# Substitutions in a minibinder against a CASTOR ACT domain-containing protein

The target is a CASTOR ACT domain-containing protein from Actinomycetes.

Target sequence: MNVGLTDLDDILKSLRVLNRGTYVYLPVEEVANLAEVLAVINEDEGSYAVAPAMVDVRIERFTCLTLDVHSALTSVGLTALVSTVLADAGIACNVIAGYYHDHLLVPEDKAEQAQALLAALPTKNR

Starting binder sequence: DLERQVRALRKVILRPPRLTPDGRRARATVYGVDPAGRERVLDVELLPSLADAERFLAEIRRIAAQ

Folding the sequences together gives this model.
């Protein structure tokens, strides 16, 4: 057996899901402070930032759920699991893989449900 | 309501509006500094022209100065 199954169980036991607040997609030209954005993604159609926003922002908004684990080894396996859990519940999920953590963008109106589902993962096999 | 939301900010940060790539609309973005001192997007408006966007941002600036 690969160390991955045992490592995944250990990762799930230490997993915390941090709600980082409200974010929106915004063209980089409109960003006031690039140091405050979560990410900038350059595409052929243009460059967009994932920028922090007021909780009552008047455009389509997302909640950022950061997967706070003690290891930065392989968020790919964990990200696949969490994305599958959310997909099975009908919740859209945009994943941004950071150097230290994976960040999940979920629709604001699904954020509470998403967070509850992910919080249950450490106890699923008990 | 936007006027109330603007008045709750410590400060607004307004950049010149930009035309959409096709030149037919203008985007106006309202940034605010929340009570914790963090810069956050409050609103994005898509308006028929740069003149309309400038007028919208001038109104936001006036509200914030009250």

All structures here were computed, not measured, so every effect on binding is a prediction.

Mutant 1. For the binder substitutions Glu39 to Thr and Arg40 to Tyr, the predicted outcome was a loss of affinity. Both sat in the binder's third strand, where Glu39 had touched target Asn33 and Arg40 had lain along target Pro52, Ala53 and Met54. The mutant could not be placed reliably on the target, leaving no new contacts to inspect. The starting design remained the running best.

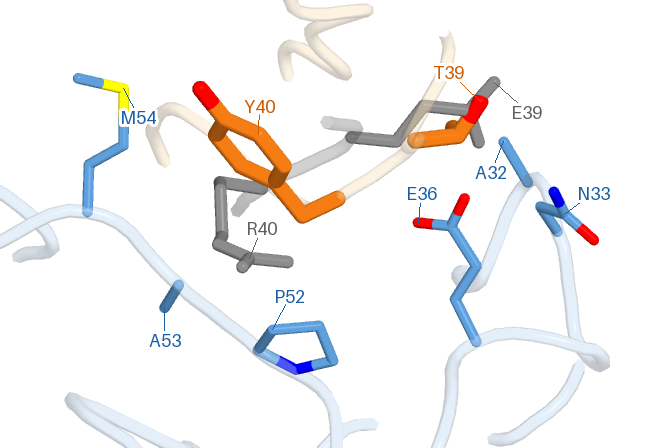
Arg40 to Tyr and Glu39 to Thr near target Asn33, Glu36 and Pro52 to Met54, with old side chains gray, new ones orange and target residues blue. Dashes in these pictures mark polar contacts in a single prediction; the text goes by what most predictions agree on, which may be fewer bonds.

Mutant 2. The Arg40 to Tyr change alone hurt predicted binding. Again there was no dependable model of the complex. Exchanging the flexible, charged side chain beside target Pro52, Ala53 and Met54 for a rigid ring was thus enough to set the starting design back, though the contacts did not show why. The substitution was dropped.

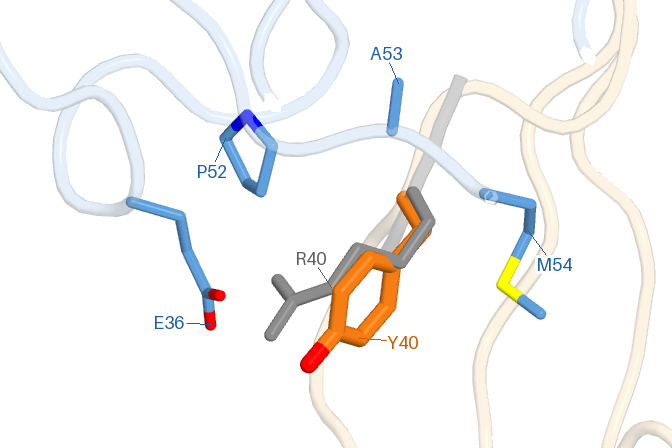
Arg40 to Tyr, with target Glu36, Pro52, Ala53 and Met54.

Mutant 3. Given Arg27 to Phe and Glu45 to Asp, predicted binding dropped sharply. Arg27, in the binder's second strand, had rested against target Pro27 and formed a salt bridge with target Glu30, while Glu45, in the third, only grazed target Arg58. Phenylalanine cannot make a salt bridge, which was a plausible cost, but the placement was uncertain and the substitutions came together. Neither was kept.

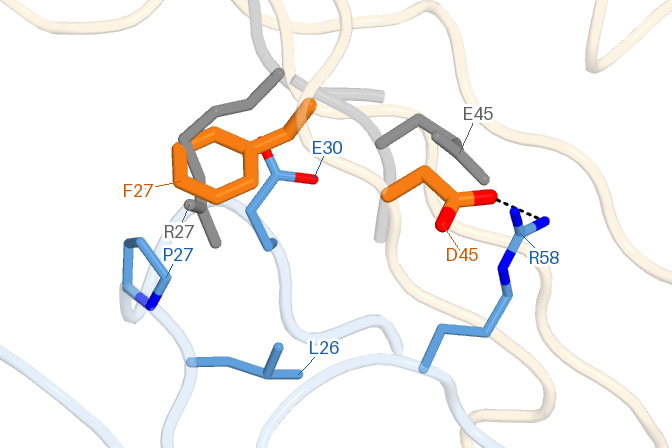
Arg27 to Phe and Glu45 to Asp, with target Leu26, Pro27, Glu30 and Arg58.

Mutant 4. All told, the Tyr31 to Leu mutant was predicted to bind more strongly. In the binder's second strand, tyrosine had touched target Leu26, Val31 and Ala32 and hydrogen-bonded to the Ala32 backbone. Leucine kept only the contact with Ala32. However, binder Arg15 gained a hydrogen bond to the backbone of target Glu30, and binder Glu39 gained one to the backbone of target Asn33 while also reaching target Glu36. The smaller side chain may have let its neighbors settle closer. This mutant became the running best.

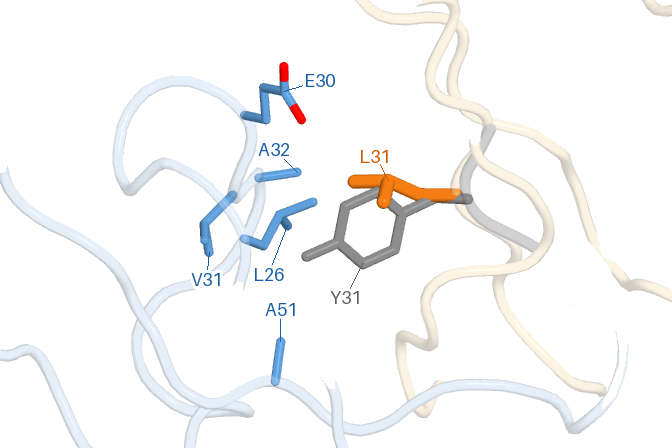
Tyr31 to Leu, with target Leu26, Glu30, Val31, Ala32 and Ala51.

Mutant 5. With Gln5 to Glu and Leu31 to Phe in place, the binder was expected to hold the target far more loosely, and its position became unclear. Gln5, in the binder's first helix, had hydrogen-bonded to target Asp56, and Leu31 had touched target Ala32. The mutant put an acid near that aspartate and returned a ring to position 31, and these effects could not be separated. Both substitutions were discarded.

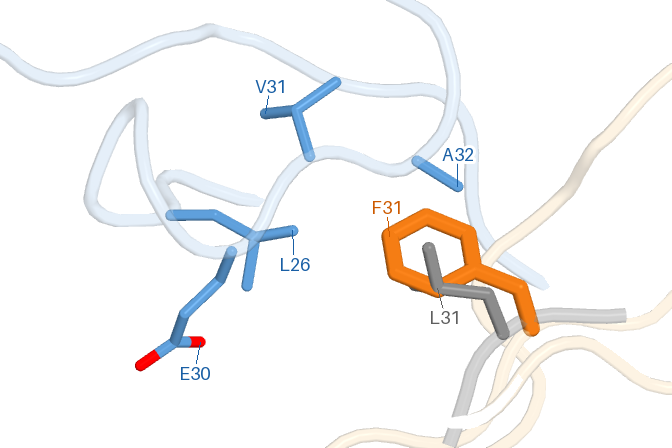
Leu31 to Phe, with target Leu26, Glu30, Val31 and Ala32.

Mutant 6. For Leu31 to Arg with Ala36 to Asp, the predicted outcome was a large loss of affinity. Binder Ala36 lay in a loop without lasting target contact, whereas Leu31 met target Ala32. A long, charged arginine may have suited that small nonpolar neighbor poorly, but with no trustworthy complex, a role for the new aspartate could not be excluded. The running best stood.

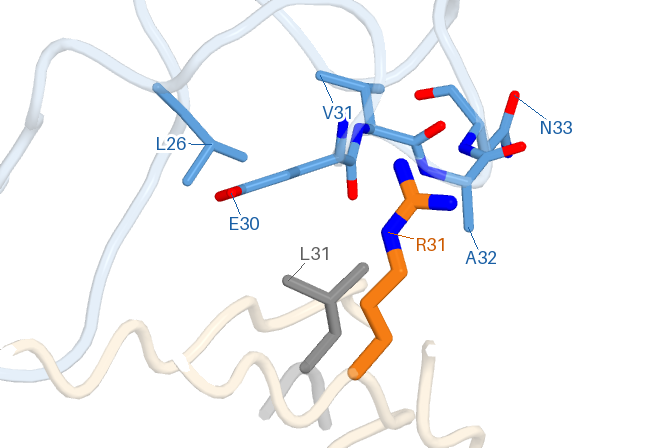
Leu31 to Arg, laid onto the earlier design's pose, with target Leu26, Glu30, Val31, Ala32 and Asn33.

Mutant 7. The Leu42 to Met change badly hurt predicted binding. This residue in the binder's third strand had only brushed target Met54 and Val57, and methionine is also hydrophobic, yet the mutant found no convincing position on the target. Such light contacts did not explain so large an effect. Leucine stayed.

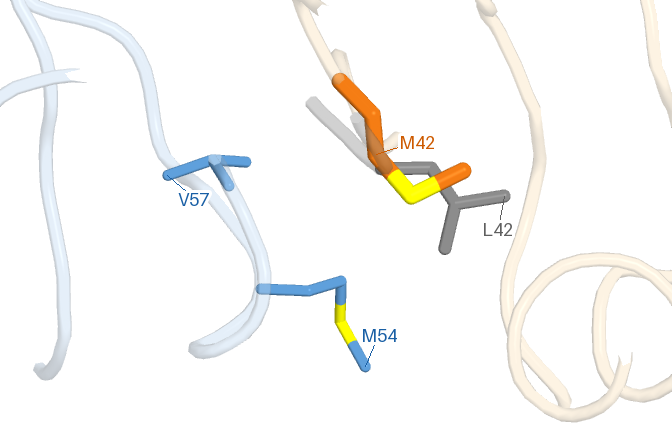
Leu42 to Met, laid onto the earlier design's pose, with target Met54 and Val57.

Mutant 8. Given Thr29 to Arg and Asp43 to Met, computed binding fell steeply. Thr29, in the binder's second strand, had nestled against target Glu30 and hydrogen-bonded to it, while Asp43, in the third, lay at the fringe of target Val57 and Arg58. Arginine might seem a natural partner for glutamate, but it is much longer than threonine, and methionine removed an acid near Arg58. Either could have mattered, as no reliable complex emerged. Neither was retained.

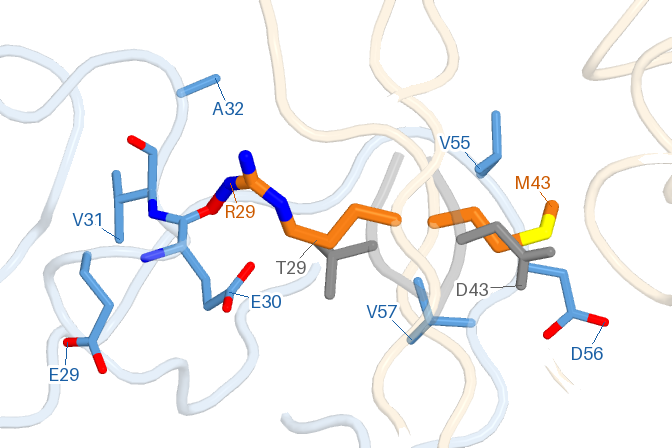
Thr29 to Arg and Asp43 to Met, with target Glu29 to Ala32 and Val55 to Val57.

Mutant 9. Overall, the mutant with Arg15 to His and Glu45 to Asp was predicted to bind much more weakly. From a binder loop, Arg15 had hydrogen-bonded to the backbone of target Glu29 and Glu30, and Glu45 had by now formed a salt bridge with target Arg58. Both replacements were shorter and may have fallen short of these partners, although the model was too uncertain to confirm it. The running best was unchanged.

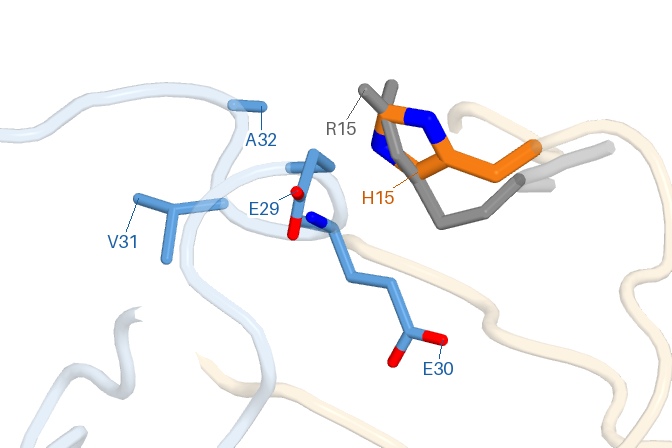
Arg15 to His, laid onto the earlier design's pose, with target Glu29, Glu30, Val31 and Ala32.

Mutant 10. Once Glu39 to Gln and Val41 to Leu were introduced, the binder was expected to bind far more loosely and could no longer be placed with confidence. Binder Glu39 had hydrogen-bonded to the backbone of target Ala32 and Asn33. Binder Val41 had fitted against target Val24, Leu26 and Ala53, its backbone pairing with that of target Pro52 and Met54. A larger side chain might have disturbed this pairing, but it was not tested alone. Both were set aside.

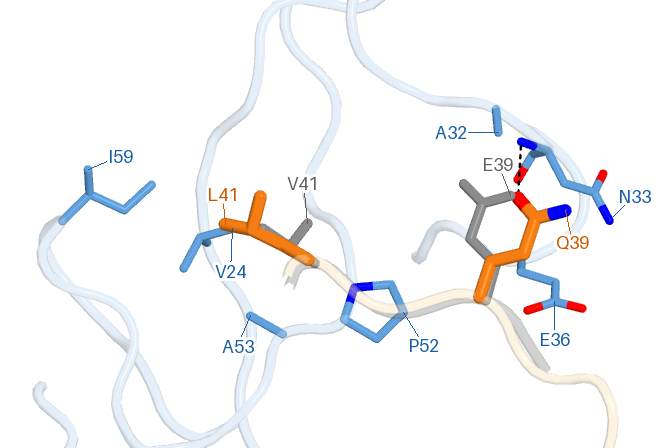
Val41 to Leu and Glu39 to Gln, with target Val24, Ala32, Asn33, Glu36, Pro52, Ala53 and Ile59.

Mutant 11. For Glu39 to Thr with Leu42 to Val, the predicted outcome was a gain of affinity. Binder Thr39 gave up the bonds to target Ala32 and Asn33 and instead hydrogen-bonded to target Glu36 through both backbone and side chain. Binder Val42 made firmer contact with target Met54 than leucine had. Elsewhere, binder Arg15 gained a hydrogen bond to the backbone of target Val31 and binder Arg27 leaned on target Glu30, while binder Arg18 and Leu31 lost touch with target Glu30 and Ala32, respectively. Both new residues are β-branched and suit strands, which may have helped, though neither could be credited alone. The pair entered the running best.

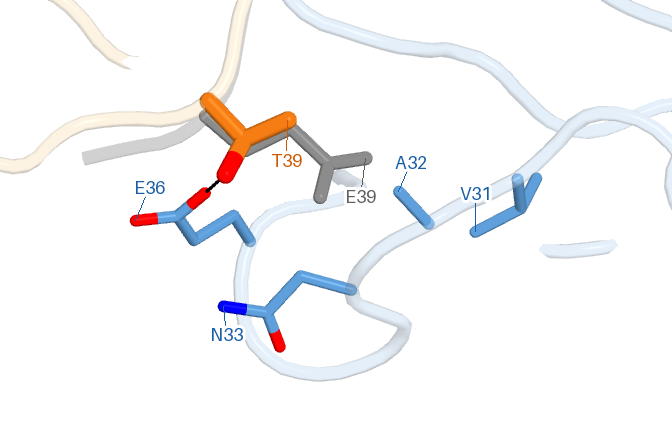
Glu39 to Thr, with target Val31, Ala32, Asn33 and Glu36.

Mutant 12. Together, Gln5 to Asp and Glu45 to Val helped predicted binding. Binder Asp5 touched target Met54, but lost the hydrogen bond to target Asp56 and sat close to its like charge. Binder Val45 replaced a salt bridge to target Arg58 with nonpolar contact. Meanwhile, binder Asp43 moved against Arg58 and hydrogen-bonded to its backbone. The closer fit there may have outweighed the lost polar bonds, so the result did not show that Asp5 itself was useful. Both were carried forward.

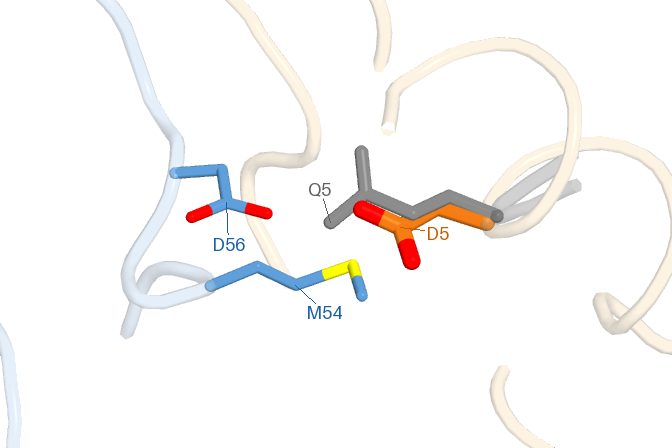
Gln5 to Asp, with target Met54 and Asp56.

Mutant 13. Given Arg40 to Tyr, predicted binding rose. In the running best, binder Arg40 touched only target Pro52. The tyrosine covered Pro52, Ala53 and Met54, and binder Leu31 regained contact with target Ala32. A flat ring plausibly suited this nonpolar stretch. The same substitution had been unfavorable in mutant 2, where arginine already spanned the stretch, so its value apparently depended on the substitutions adopted since. Tyr40 joined the running best.

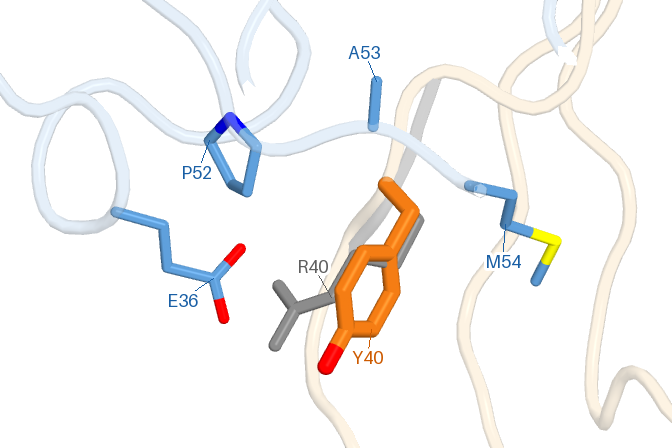
Arg40 to Tyr, with target Glu36, Pro52, Ala53 and Met54.

Mutant 14. All told, the mutant with Asp1 to Phe and Arg27 to Val was computed to bind more weakly. Binder residue 1 kept its backbone hydrogen bond to target Asp56, an interaction that needs no particular side chain. Binder Val27 lost arginine's contact with target Pro27 and its salt bridge to target Glu30. Binder Arg18 took up a salt bridge with Glu30, but binder Asp5 and Tyr40 slipped away from target Met54. As in mutant 3, losing Arg27 was a likely cause, though not an isolated one. Neither substitution was kept.

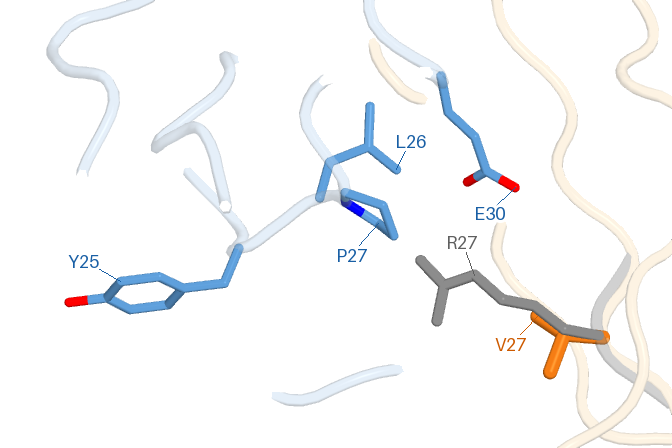
Arg27 to Val, with target Tyr25, Leu26, Pro27 and Glu30.

Mutant 15. With Leu31 to Phe alone, the binder was predicted to bind more loosely. The ring reached target Leu26, Glu30 and Val31 as well as Ala32, and binder Ile13, Arg15 and Arg18 picked up contacts nearby. However, binder Arg15 lost its hydrogen bond to target Val31, binder Arg27 left target Pro27, and binder Thr29 no longer pressed against target Glu30. As with the original tyrosine, a ring here seemed to gain surface at its neighbors' expense. Leucine was retained.

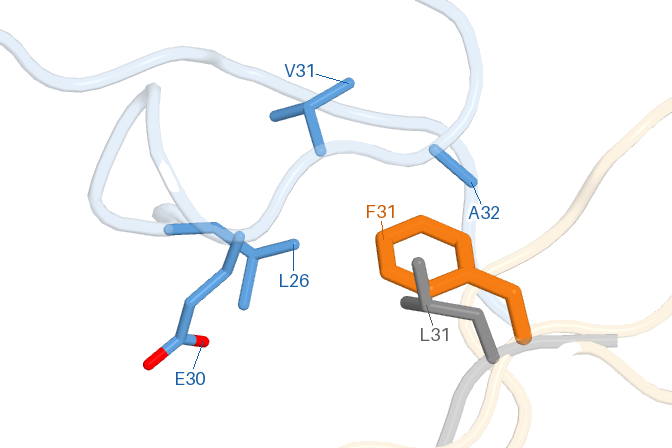
Leu31 to Phe, with target Leu26, Glu30, Val31 and Ala32.

Mutant 16. For Asp43 to Trp with Val44 to Gln, the predicted outcome was a large loss of affinity. Binder Asp43 had held target Arg58 through a salt bridge and a hydrogen bond to its backbone, and binder Val44 had rested on target Ile59. The mutant replaced the acid with a bulky ring and made the nonpolar residue polar. Either mismatch could have accounted for the lack of a credible complex, and both were dropped.

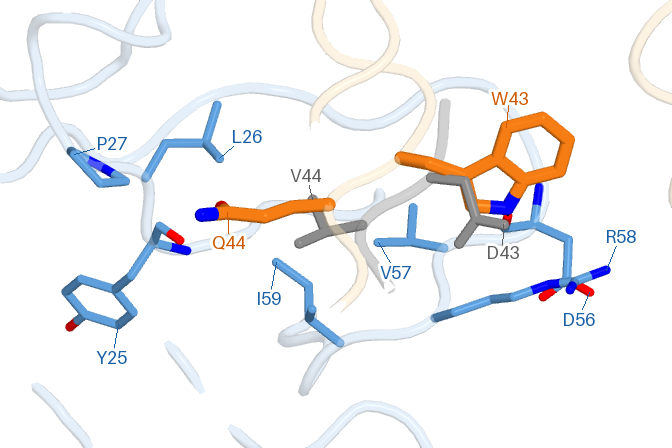
Val44 to Gln and Asp43 to Trp, with target Tyr25 to Pro27 and Asp56 to Ile59.

Mutant 17. The Arg18 to Glu and Val41 to Gly changes severely hurt predicted binding, and the binder's placement became unreliable. Arg18, in a binder loop, had formed a salt bridge with target Glu29, which glutamate would be expected to repel. Glycine removed the side chain facing target Val24, Leu26 and Ala53, and probably loosened the paired strand. Their separate costs were unknown, and neither was adopted.

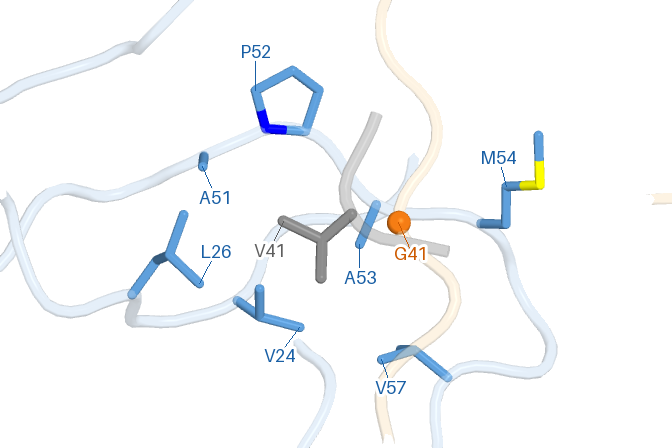
Val41 to Gly, laid onto the earlier design's pose, with target Val24, Leu26, Ala51 to Met54 and Val57.

The best design overall was mutant 13, carrying Gln5 to Asp, Tyr31 to Leu, Glu39 to Thr, Arg40 to Tyr, Leu42 to Val and Glu45 to Val. It was predicted to bind far better than the starting design, with a confidently modeled interface.

Final binder sequence: DLERDVRALRKVILRPPRLTPDGRRARATVLGVDPAGRTYVVDVVLLPSLADAERFLAEIRRIAAQ

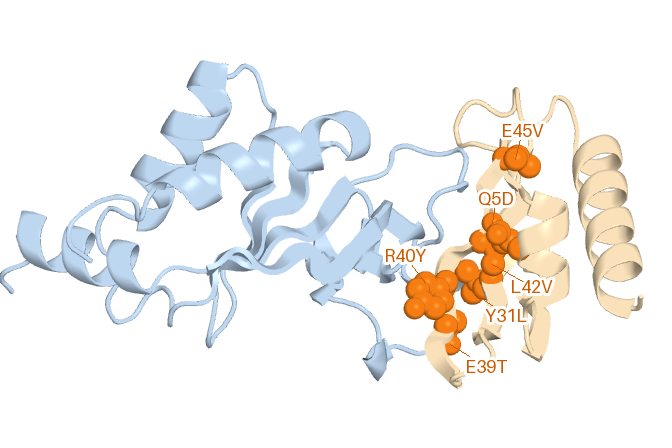
The whole final complex, with the target pale blue, the binder pale orange and side chains that differ from the start as orange spheres.

The predictions favored a binder strand that paired with the target backbone at Pro52 and Met54, with binder Val41 against target Val24, Leu26 and Ala53. Along that strand, they favored Thr39 to hydrogen-bond with target Glu36, an acid at 43 for target Arg58, and valines at 42, 44 and 45 against target Met54, Ile59 and Arg58. Tyr40 was preferred over target Pro52 to Met54, but only after other substitutions were in place. Around the target's acidic Glu29 and Glu30, the favored designs kept binder Arg15, Arg18, Arg27 and Thr29, with a modest leucine at 31 beside target Ala32.

The clearest things to avoid were an aromatic ring at binder position 31 and methionine at 42. On the weaker evidence of paired substitutions, the predictions also disfavored replacing those arginines, Thr29 or Asp43, resizing Val41, making Val44 polar, or shortening Glu45 to aspartate.